# Exploring a minibinder for pantetheine-phosphate adenylyltransferase

The surface this binder is to cover is a patch of helices, loops and a short strand on pantetheine-phosphate adenylyltransferase from the Asgard archaea. The binder is a small helical protein of 67 residues. All structures and binding changes described here are computed, and none is confirmed by measurement.

Target sequence: MPWLEEVLLGGTFDHLHDGHRALLESAISFGKFVRVGVTTDAFARRMRKTDKYISLLQPLEERKASVRKFLESRGCTNYEILVINDRYGPALNSESTEGIVVTEETYPTAVEINKLRAIKGLDQLLILVIPFVYDEQGLIISSRRIRKQLYSQLKKDGKNDANKSLLTFNAF

Starting binder sequence: MDFDAFREDLRAARRAKNAARRLKRTGSPEDREEYKRAYEEYLERMDEGGSGVTFQEDEDDEELLRQ

The two are predicted to dock like this:
């Protein structure tokens, strides 16, 4: 039973996890139309300059495909996925957007967006703040932790002589 | 997630936000009264531990209510 004409959310959506699914599910539940901004590889890397595991960032097209697959698996057909190269995306200028979905971490960005919209004479967005999702260890689920786990697996495999031979012959 | 409580908080916030925008455009006594009612309902839900739907109040909105 959607209530808002259009709901926007943005993110990198790298290694899609239950935290991402909670945000997308909320957008589906409250928006008649769902607009999802997915960051470019360049922007995602720029925001993560000190991230040791950034080489494991999924390419943009994989991240978009993961979002599309989830939305369609939930029966959502009224959506648009766009590529964004900043933290605002279309939020600063969209007149069709009625709400924005964020976490406590990204809530300050939504506040900033509404201040900038007010300067332009645009209506403010309703801000839907979604609780963090925690893993089995009680930690906030994050793509960085997923990349770290993958990195550790690859490093472990790289030290194995059999895996070194296999890596020489594997296609990327 | 309990969407029923969230949905009611969303309705109240939306009503208040739309009423504020209308009041700023018209300045009419009717729109001022509607904004007052909508804003009071929104504040009541926030005081009762609302689910996390917000909109930004600005100083102009509070000024309008004081009049």
């Amino acid at each position: 039973m959607p209530w808002l004409e259009e709901v926007l959310l943005g993110g990198t959506f790298d290694h899609l996890h239950d935290g991402h699914r909670a945000l997308l599910e909320s957008a589906i539940s409250f928006g008649k139309f769902v607009r999802v901004g997915v960051t470019t590889d360049a922007f995602a890397r720029r925001m993560r300059k000190t991230d040791k595991y950034i080489s494991l960032l999924q390419p943009l097209e994989e991240r978009k495909a993961s979002v599309r697959k989830f939305l369609e698996s939930r029966g959502c057909t009224n959506y648009e996925i766009l590529v964004i190269n900043d933290r605002y995306g279309p939020a600063l200028n969209s007149e069709s957007t009625e709400g924005i979905v964020v976490t406590e971490e990204t809530y300050p960005t939504a506040v900033e967006i509404n201040k900038l919209r007010a300067i332009k004479g645009l209506d403010q967005l309703l801000i839907l703040v979604i609780p963090f999702v925690y893993d089995e260890q009680g930690l906030i689920i994050s793509s960085r932790r997923i990349r770290k786990q993958l990195y550790s697996q690859l490093k472990k495999d790289g030290k194995n002589d059999a895996n070194k031979s296999l890596l020489t012959f594997n296609a990327f | 997630m309990d969407f029923d409580a969230f949905r009611e908080d969303l309705r109240a916030a939306r009503r208040a936000k739309n009423a504020a925008r209308r009041l700023k455009r018209t300045g009419s006594p009717e729109d001022r009264e509607e904004y007052k009612r909508a804003y009071e309902e929104y504040l009541e839900r926030m005081d009762e531990g609302g689910s996390g739907v917000t909109f930004q109040e600005d100083e102009d909105d509070e000024e309008l209510l004081r009049q």

Each design is made from the best design so far, and its mutations are kept only if it improves on that design. The starting binder cannot be placed reliably on the target.

## 1. R7V + E59P

How does R7V + E59P affect the binder's affinity for the target?

It has no discernible effect on predicted affinity. Valine replaces a charged arginine in the binder's first helix, and proline replaces a glutamate in its third. Neither version has a dependable pose, so there are no contacts to compare, and the starting design stays.

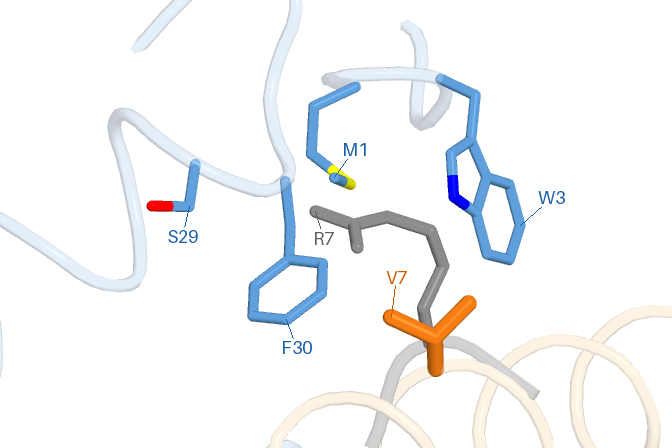
R7V is shown near target M1, W3, S29 and F30, with the old side chain in gray, the new one in orange and target residues in blue. Each close-up shows one of several predicted models, with close polar atoms joined by dashes; the text follows the consensus of the predictions, so the two can differ.

## 2. L23A

Is binding preserved, improved or reduced after L23A?

Predicted binding is preserved. Trimming this first-helix leucine to alanine removes hydrophobic bulk but leaves the binder's placement unresolved, and the mutation is not kept.

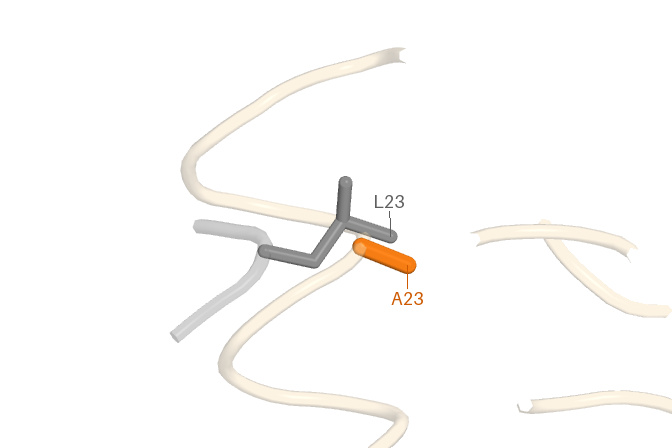
L23A is shown with no target residue close enough to draw.

## 3. K17N + L43M

Gain, loss or no change from K17N + L43M?

A predicted loss. A lysine in the first helix becomes a shorter, neutral asparagine, and a leucine in the second becomes a more flexible methionine. Without a trustworthy pose, contacts cannot explain the decline.

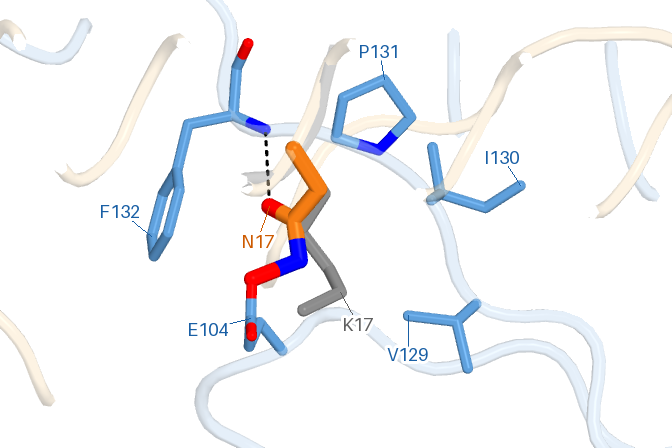
K17N is shown near target E104, V129, I130, P131 and F132, with the old binder laid onto the new pose.

## 4. L10S + A13Q

Is L10S + A13Q an upgrade over the best design so far?

No, it is a predicted downgrade. Both mutations swap nonpolar side chains in the first helix for polar ones. This might weaken the helix or spoil a hydrophobic face, but the binder's position is too uncertain to tell.

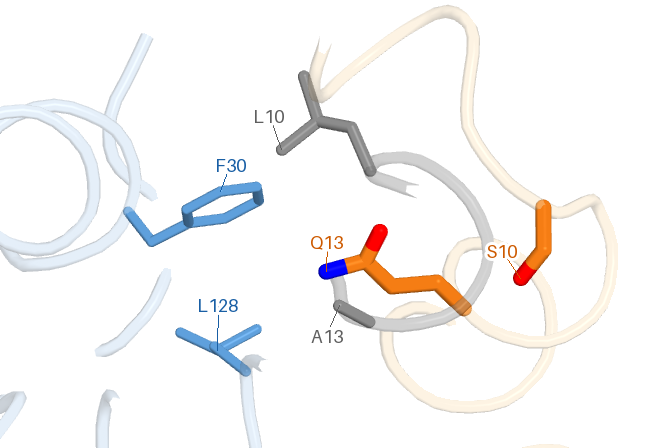
L10S + A13Q is shown near target F30 and L128, with the old binder laid onto the new pose.

## 5. E8R + F55K

What does E8R + F55K do to affinity?

Computed affinity decreases. One mutation reverses a charge in the first helix, and the other replaces an aromatic loop residue with lysine. Neither design docks convincingly, so the cause remains open.

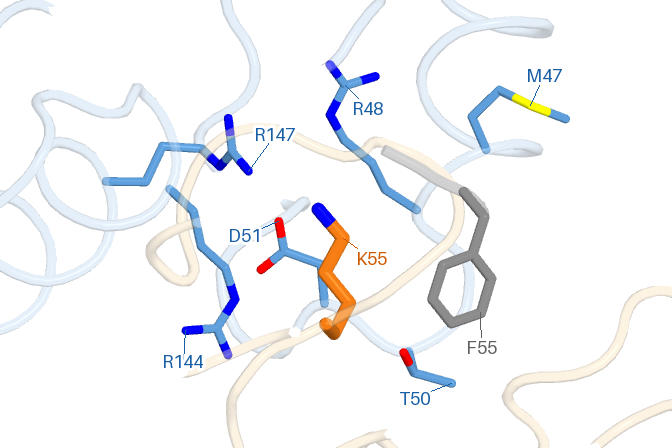
F55K is shown near target M47, R48, T50, D51, R144 and R147, with the old binder laid onto the new pose.

## 6. R7L

Does R7L preserve, improve or reduce binding?

It preserves modelled binding. A hydrophobic leucine at this first-helix position is not enough to settle the binder on the target, and the starting sequence remains the best design so far.

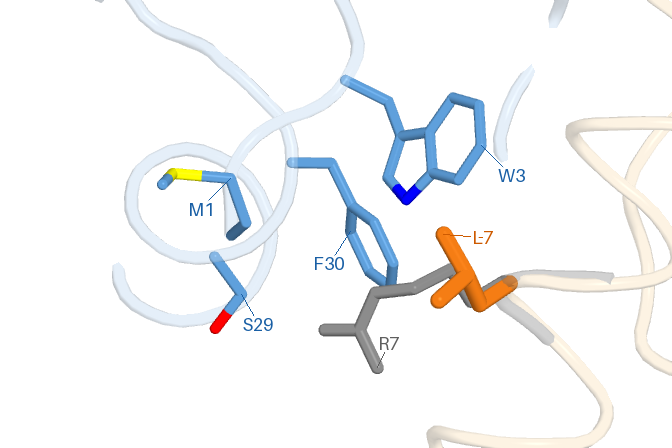
R7L is shown near target M1, W3, S29 and F30.

## 7. S51A

Does S51A bring a gain, a loss or no change?

A predicted gain, and S51A is carried forward. The binder now takes a definite pose, although the new loop alanine makes no consistent contact with the target. The benefit may be indirect, with loss of the serine hydroxyl changing the shapes the loop prefers.

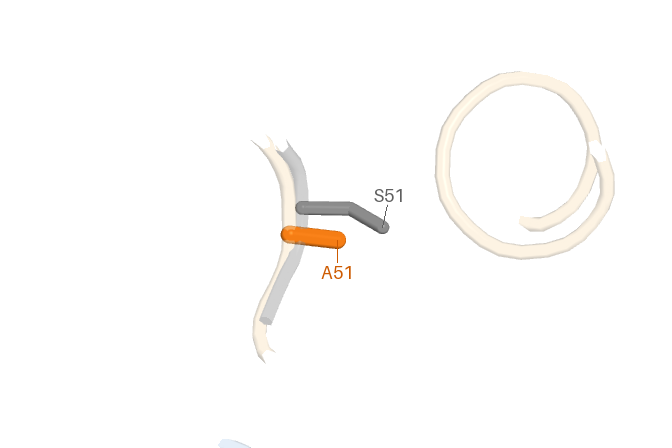
S51A is shown with no target residue near enough to include.

## 8. E57P + D58T

For binding, is E57P + D58T an upgrade?

Yes, it is a predicted upgrade, and both mutations are kept. Neither acidic loop residue holds a steady contact beforehand. Afterward, binder P57 just grazes target Q124, while T58 has no regular partner. Removing two negative charges or stiffening the loop with proline could help, but these effects cannot be separated.

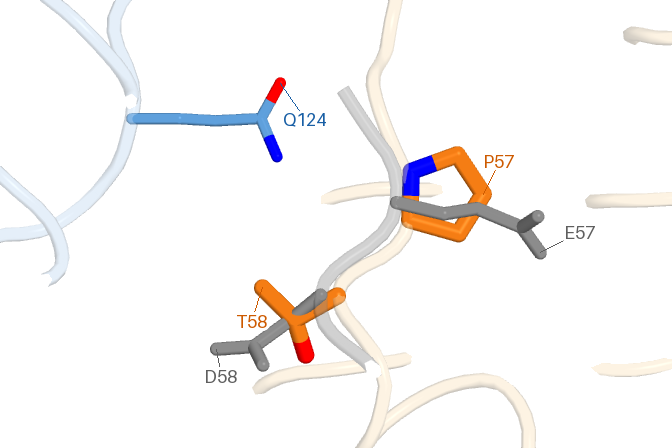
E57P + D58T is shown beside target Q124.

## 9. F6W

How does affinity respond to F6W?

Predicted affinity decreases. Binder F6, in the first helix, rests against target F30, L128 and I130. Tryptophan keeps those partners and also reaches target V129 and P131. Binder F3 picks up target E25 and S26, and binder R7 picks up target M1, but binder R14 loses target L4. The larger ring may nudge the helix out of a better fit despite touching more of the surface.

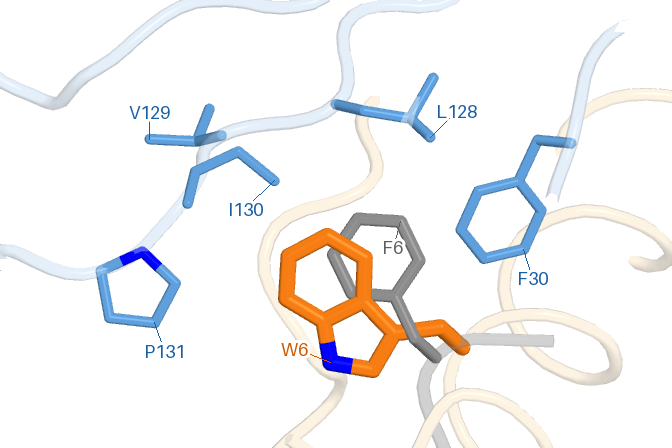
F6W is shown among target F30, L128, V129, I130 and P131.

## 10. T54I

After T54I, is binding preserved, improved or reduced?

Predicted binding is greatly improved, and T54I joins the best design so far. The loop threonine already forms a backbone-to-backbone hydrogen bond with I127 in the target's strand. Isoleucine retains it and adds packing against target Y107 and I127. Both side chains branch near the backbone, but the larger, nonpolar one probably suits these hydrophobic neighbors better.

Nearby, binder F55 shifts from target Q124 to L126, while binder Q56 gains a hydrogen bond to the backbone of target V111 and packs against N114. Packing is lost between binder R7 and target W3, and between binder K17 and target Q124.

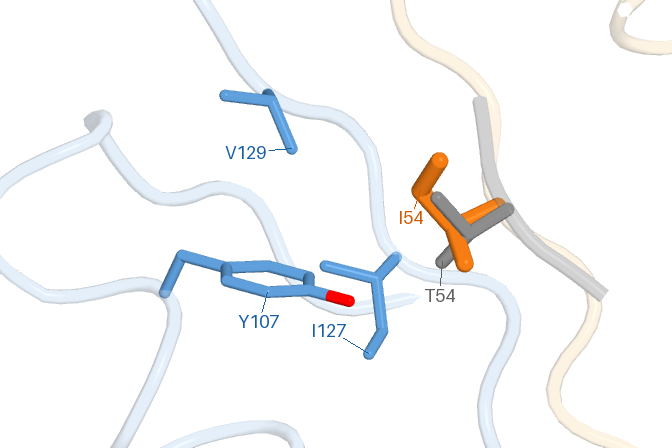
T54I is shown with target Y107, I127 and V129.

## 11. K17S + A51Y

Gain, loss or no change with K17S + A51Y?

Essentially no change is predicted, so neither is kept. Binder K17 hydrogen-bonds to the backbone of target Q124 and lies against L126, whereas the short serine only brushes them. Tyrosine at 51 gives up alanine's faint contact with target V129. Binder R7 regains target W3, which may offset these losses.

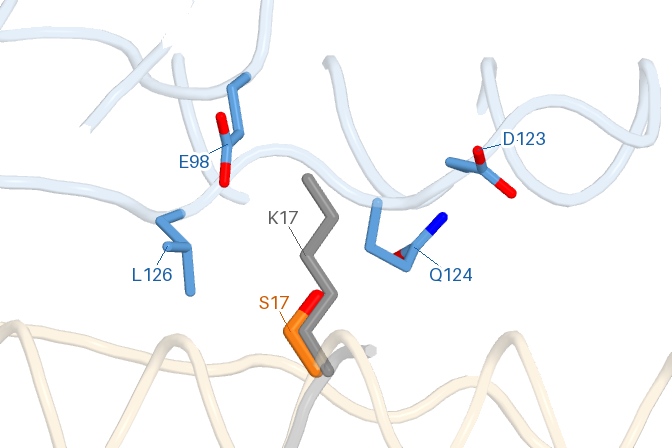
K17S is shown near target E98, D123, Q124 and L126.

## 12. V53T + I54T

Does V53T + I54T upgrade the best design so far?

No, it is a large predicted downgrade. Loop position 53 skims the target with either side chain. Threonine at 54 keeps the backbone bond to target I127 but loses the packing against Y107 and I127. Binder F55 leaves target L126, and binder K17 and Q56 lose their hydrogen bonds to the target backbone, although binder L10 and K17 gain some packing. Reversing T54I is the likeliest cause, given design 10, though V53T may contribute.

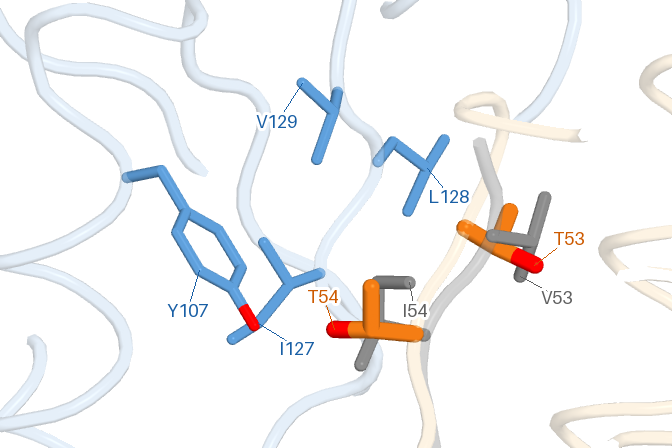
V53T + I54T is shown with target Y107, I127, L128 and V129.

## 13. R7I

What is the effect of R7I on affinity?

The prediction shows no discernible effect, so arginine stays. Binder R7 lies against target M1 and F30, while isoleucine scarcely reaches F30. Elsewhere, binder T58 gains target A118 and binder M1 loses target I130, in what appears to be a roughly even trade.

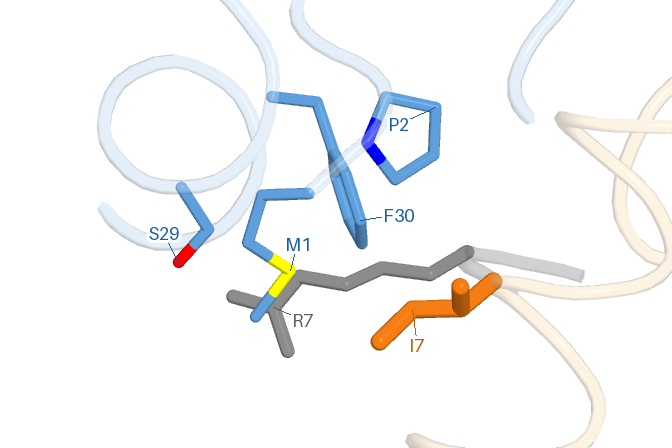
R7I is shown near target M1, P2, S29 and F30.

## 14. A51N

Does A51N leave binding preserved, improved or reduced?

Modelled binding is preserved, and alanine stays. Both side chains make only glancing contact with target V129, which may be why a polar amide is tolerated here. Binder M1 loses its contact with target F30 at no evident cost.

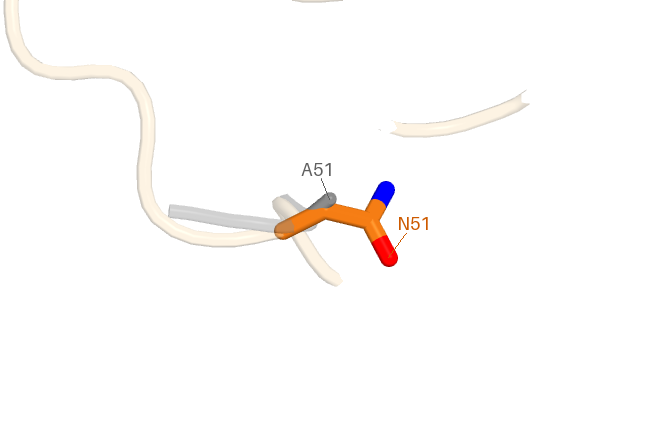
A51N is shown with no target residue within drawing distance.

## 15. R21M + F55I

Is R21M + F55I a gain, a loss or neither?

A large predicted loss. Binder R21, in the first helix, forms a salt bridge with target D123. Methionine still touches that aspartate but cannot pair with its charge. In the loop, F55 packs against target L126, whereas isoleucine only grazes Q124 and L126. The hydrogen bonds from binder K17 and Q56 to the target backbone also disappear, as does the contact of binder T58 with target Q124. Either mutation, or both, could be responsible.

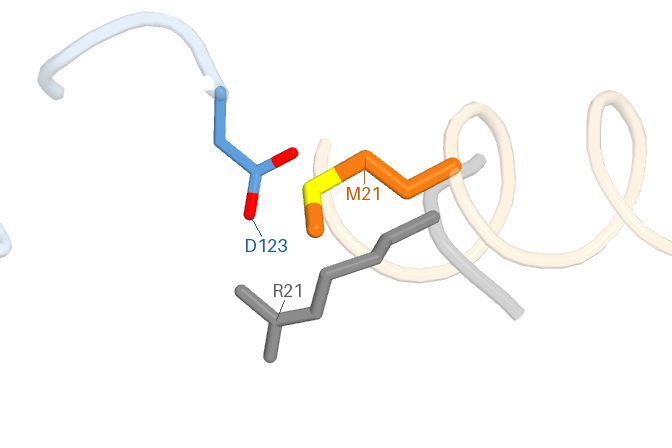
R21M is shown beside target D123.

## 16. A13G + F55R

Is A13G + F55R a step up for binding?

No, it is a steep predicted step down. Beforehand, binder A13 lightly touches target L126 and F55 rests against it. Afterward, the binder has no reliable placement. Glycine may loosen the first helix, and charged arginine may be a poor substitute for a ring beside leucine, but neither mutation is tested alone.

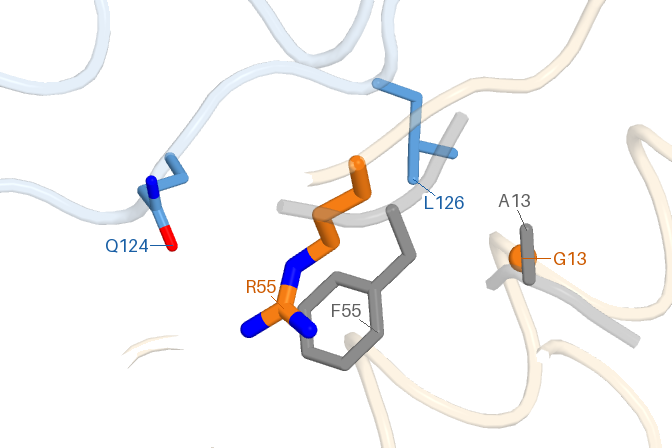
A13G + F55R is shown with target Q124 and L126.

## 17. F6I + R7F

How does affinity change with F6I + R7F?

Computed affinity decreases. Isoleucine at 6 keeps target F30 but no longer reaches L128 or I130. Phenylalanine at 7 also keeps F30 and exchanges target M1 for P2 and W3. Binder M1 and F55 lose target F30 and L126, respectively. A weaker hold on the target's strand is a plausible cause, although the two mutations' shares are unknown.

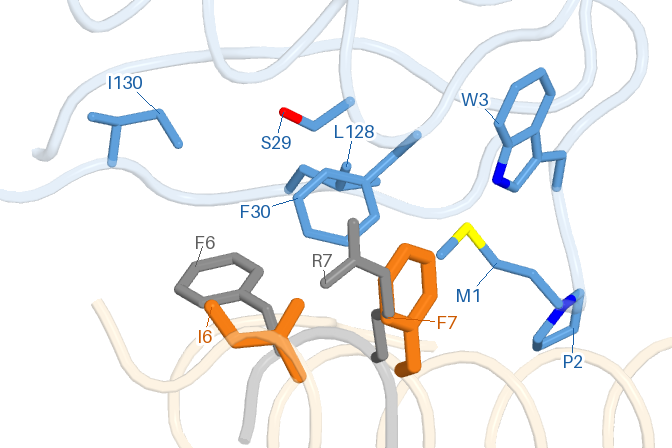
F6I + R7F is shown with target M1, P2, W3, S29, F30, L128 and I130.

## 18. R7V + K17N

Is binding preserved, improved or reduced following R7V + K17N?

Predicted binding is improved, and both mutations are carried forward. Where arginine meets target M1 and F30, the compact, nonpolar valine sits against the aromatic W3 and F30. Asparagine retains lysine's hydrogen bond to the backbone of target Q124 and its packing with L126. Binder T58 gains target A118, while binder M1 loses target F30 and I130, and binder F55 loses target L126.

Neither mutation can take sole credit. They appear without benefit in designs 1 and 3, alongside other mutations and before the binder has a settled pose, which suggests that their value depends on context.

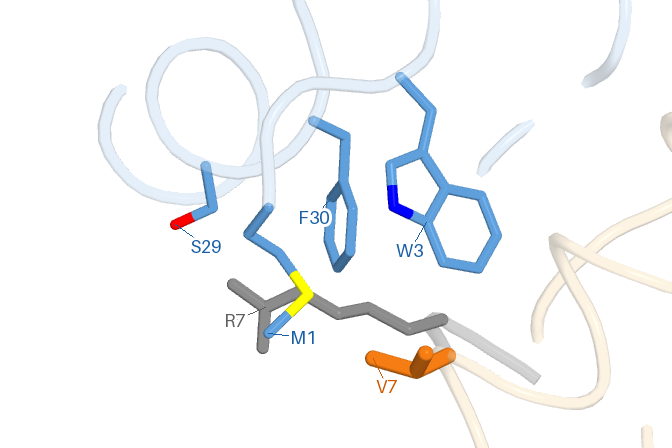
R7V is shown with target M1, W3, S29 and F30.

## 19. G52L + Q56Y

Gain, loss or no change from G52L + Q56Y?

A large predicted loss. In the binder's loop, G52 forms a backbone hydrogen bond with target V129, and Q56 hydrogen-bonds to target N114 and the backbone of V111 while packing against both. The mutated binder can no longer be placed with confidence. Leucine may disfavor a backbone shape that glycine allows, and bulky tyrosine may be unable to reproduce the amide's bonds.

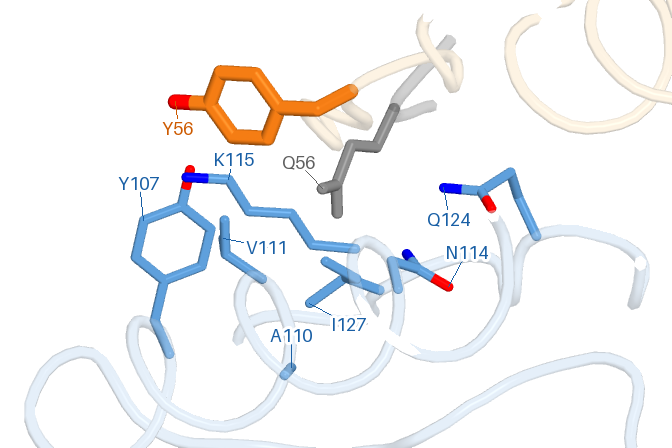
Q56Y is shown near target Y107, A110, V111, N114, K115, Q124 and I127, with the variant laid onto the earlier design's pose.

## What this target wants from a binder

The best design overall is design 18, which carries R7V + K17N + S51A + T54I + E57P + D58T. It is predicted to bind far better than the starting binder, with a confidently modelled interface.

Final binder sequence: MDFDAFVEDLRAARRANNAARRLKRTGSPEDREEYKRAYEEYLERMDEGGAGVIFQPTEDDEELLRQ

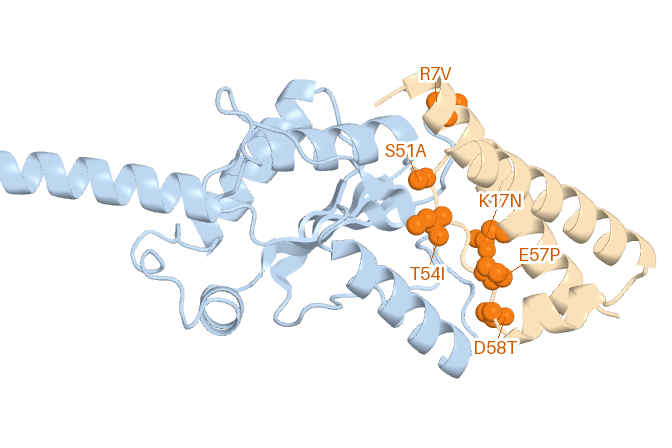
The whole final complex is shown with the target in pale blue, the binder in pale orange and the side chains that differ from the start as orange spheres.

The predictions favor a binder that grips with both a helix and a loop. On the helix, nonpolar F3, F6, V7 and L10 cover a hydrophobic patch formed by target W3, L4, F30, L128 and I130. Phenylalanine fares best among the residues tried at 6, while position 7 is more forgiving. Farther along, the contacts turn polar: binder R14 and R21 form salt bridges with target E98 and D123, respectively, and binder N17 bonds to the backbone of target Q124.

In the loop, binder G52 and I54 pair backbone to backbone with target V129 and I127. A hydrophobic side chain at 54, against target Y107, I127 and V129, has the strongest support, since T54I alone gives a large predicted gain. The amide of binder Q56 links the loop to target V111 and N114. Alanine at 51 is favored over serine despite making little contact.

The predictions argue against tryptophan at 6 and threonine at 54. They also favor leaving R21, G52, F55 and Q56 in place, though that evidence comes only from paired mutations. Across this surface, matching the size and chemistry of each side chain to its neighbors appears to matter more than adding contacts.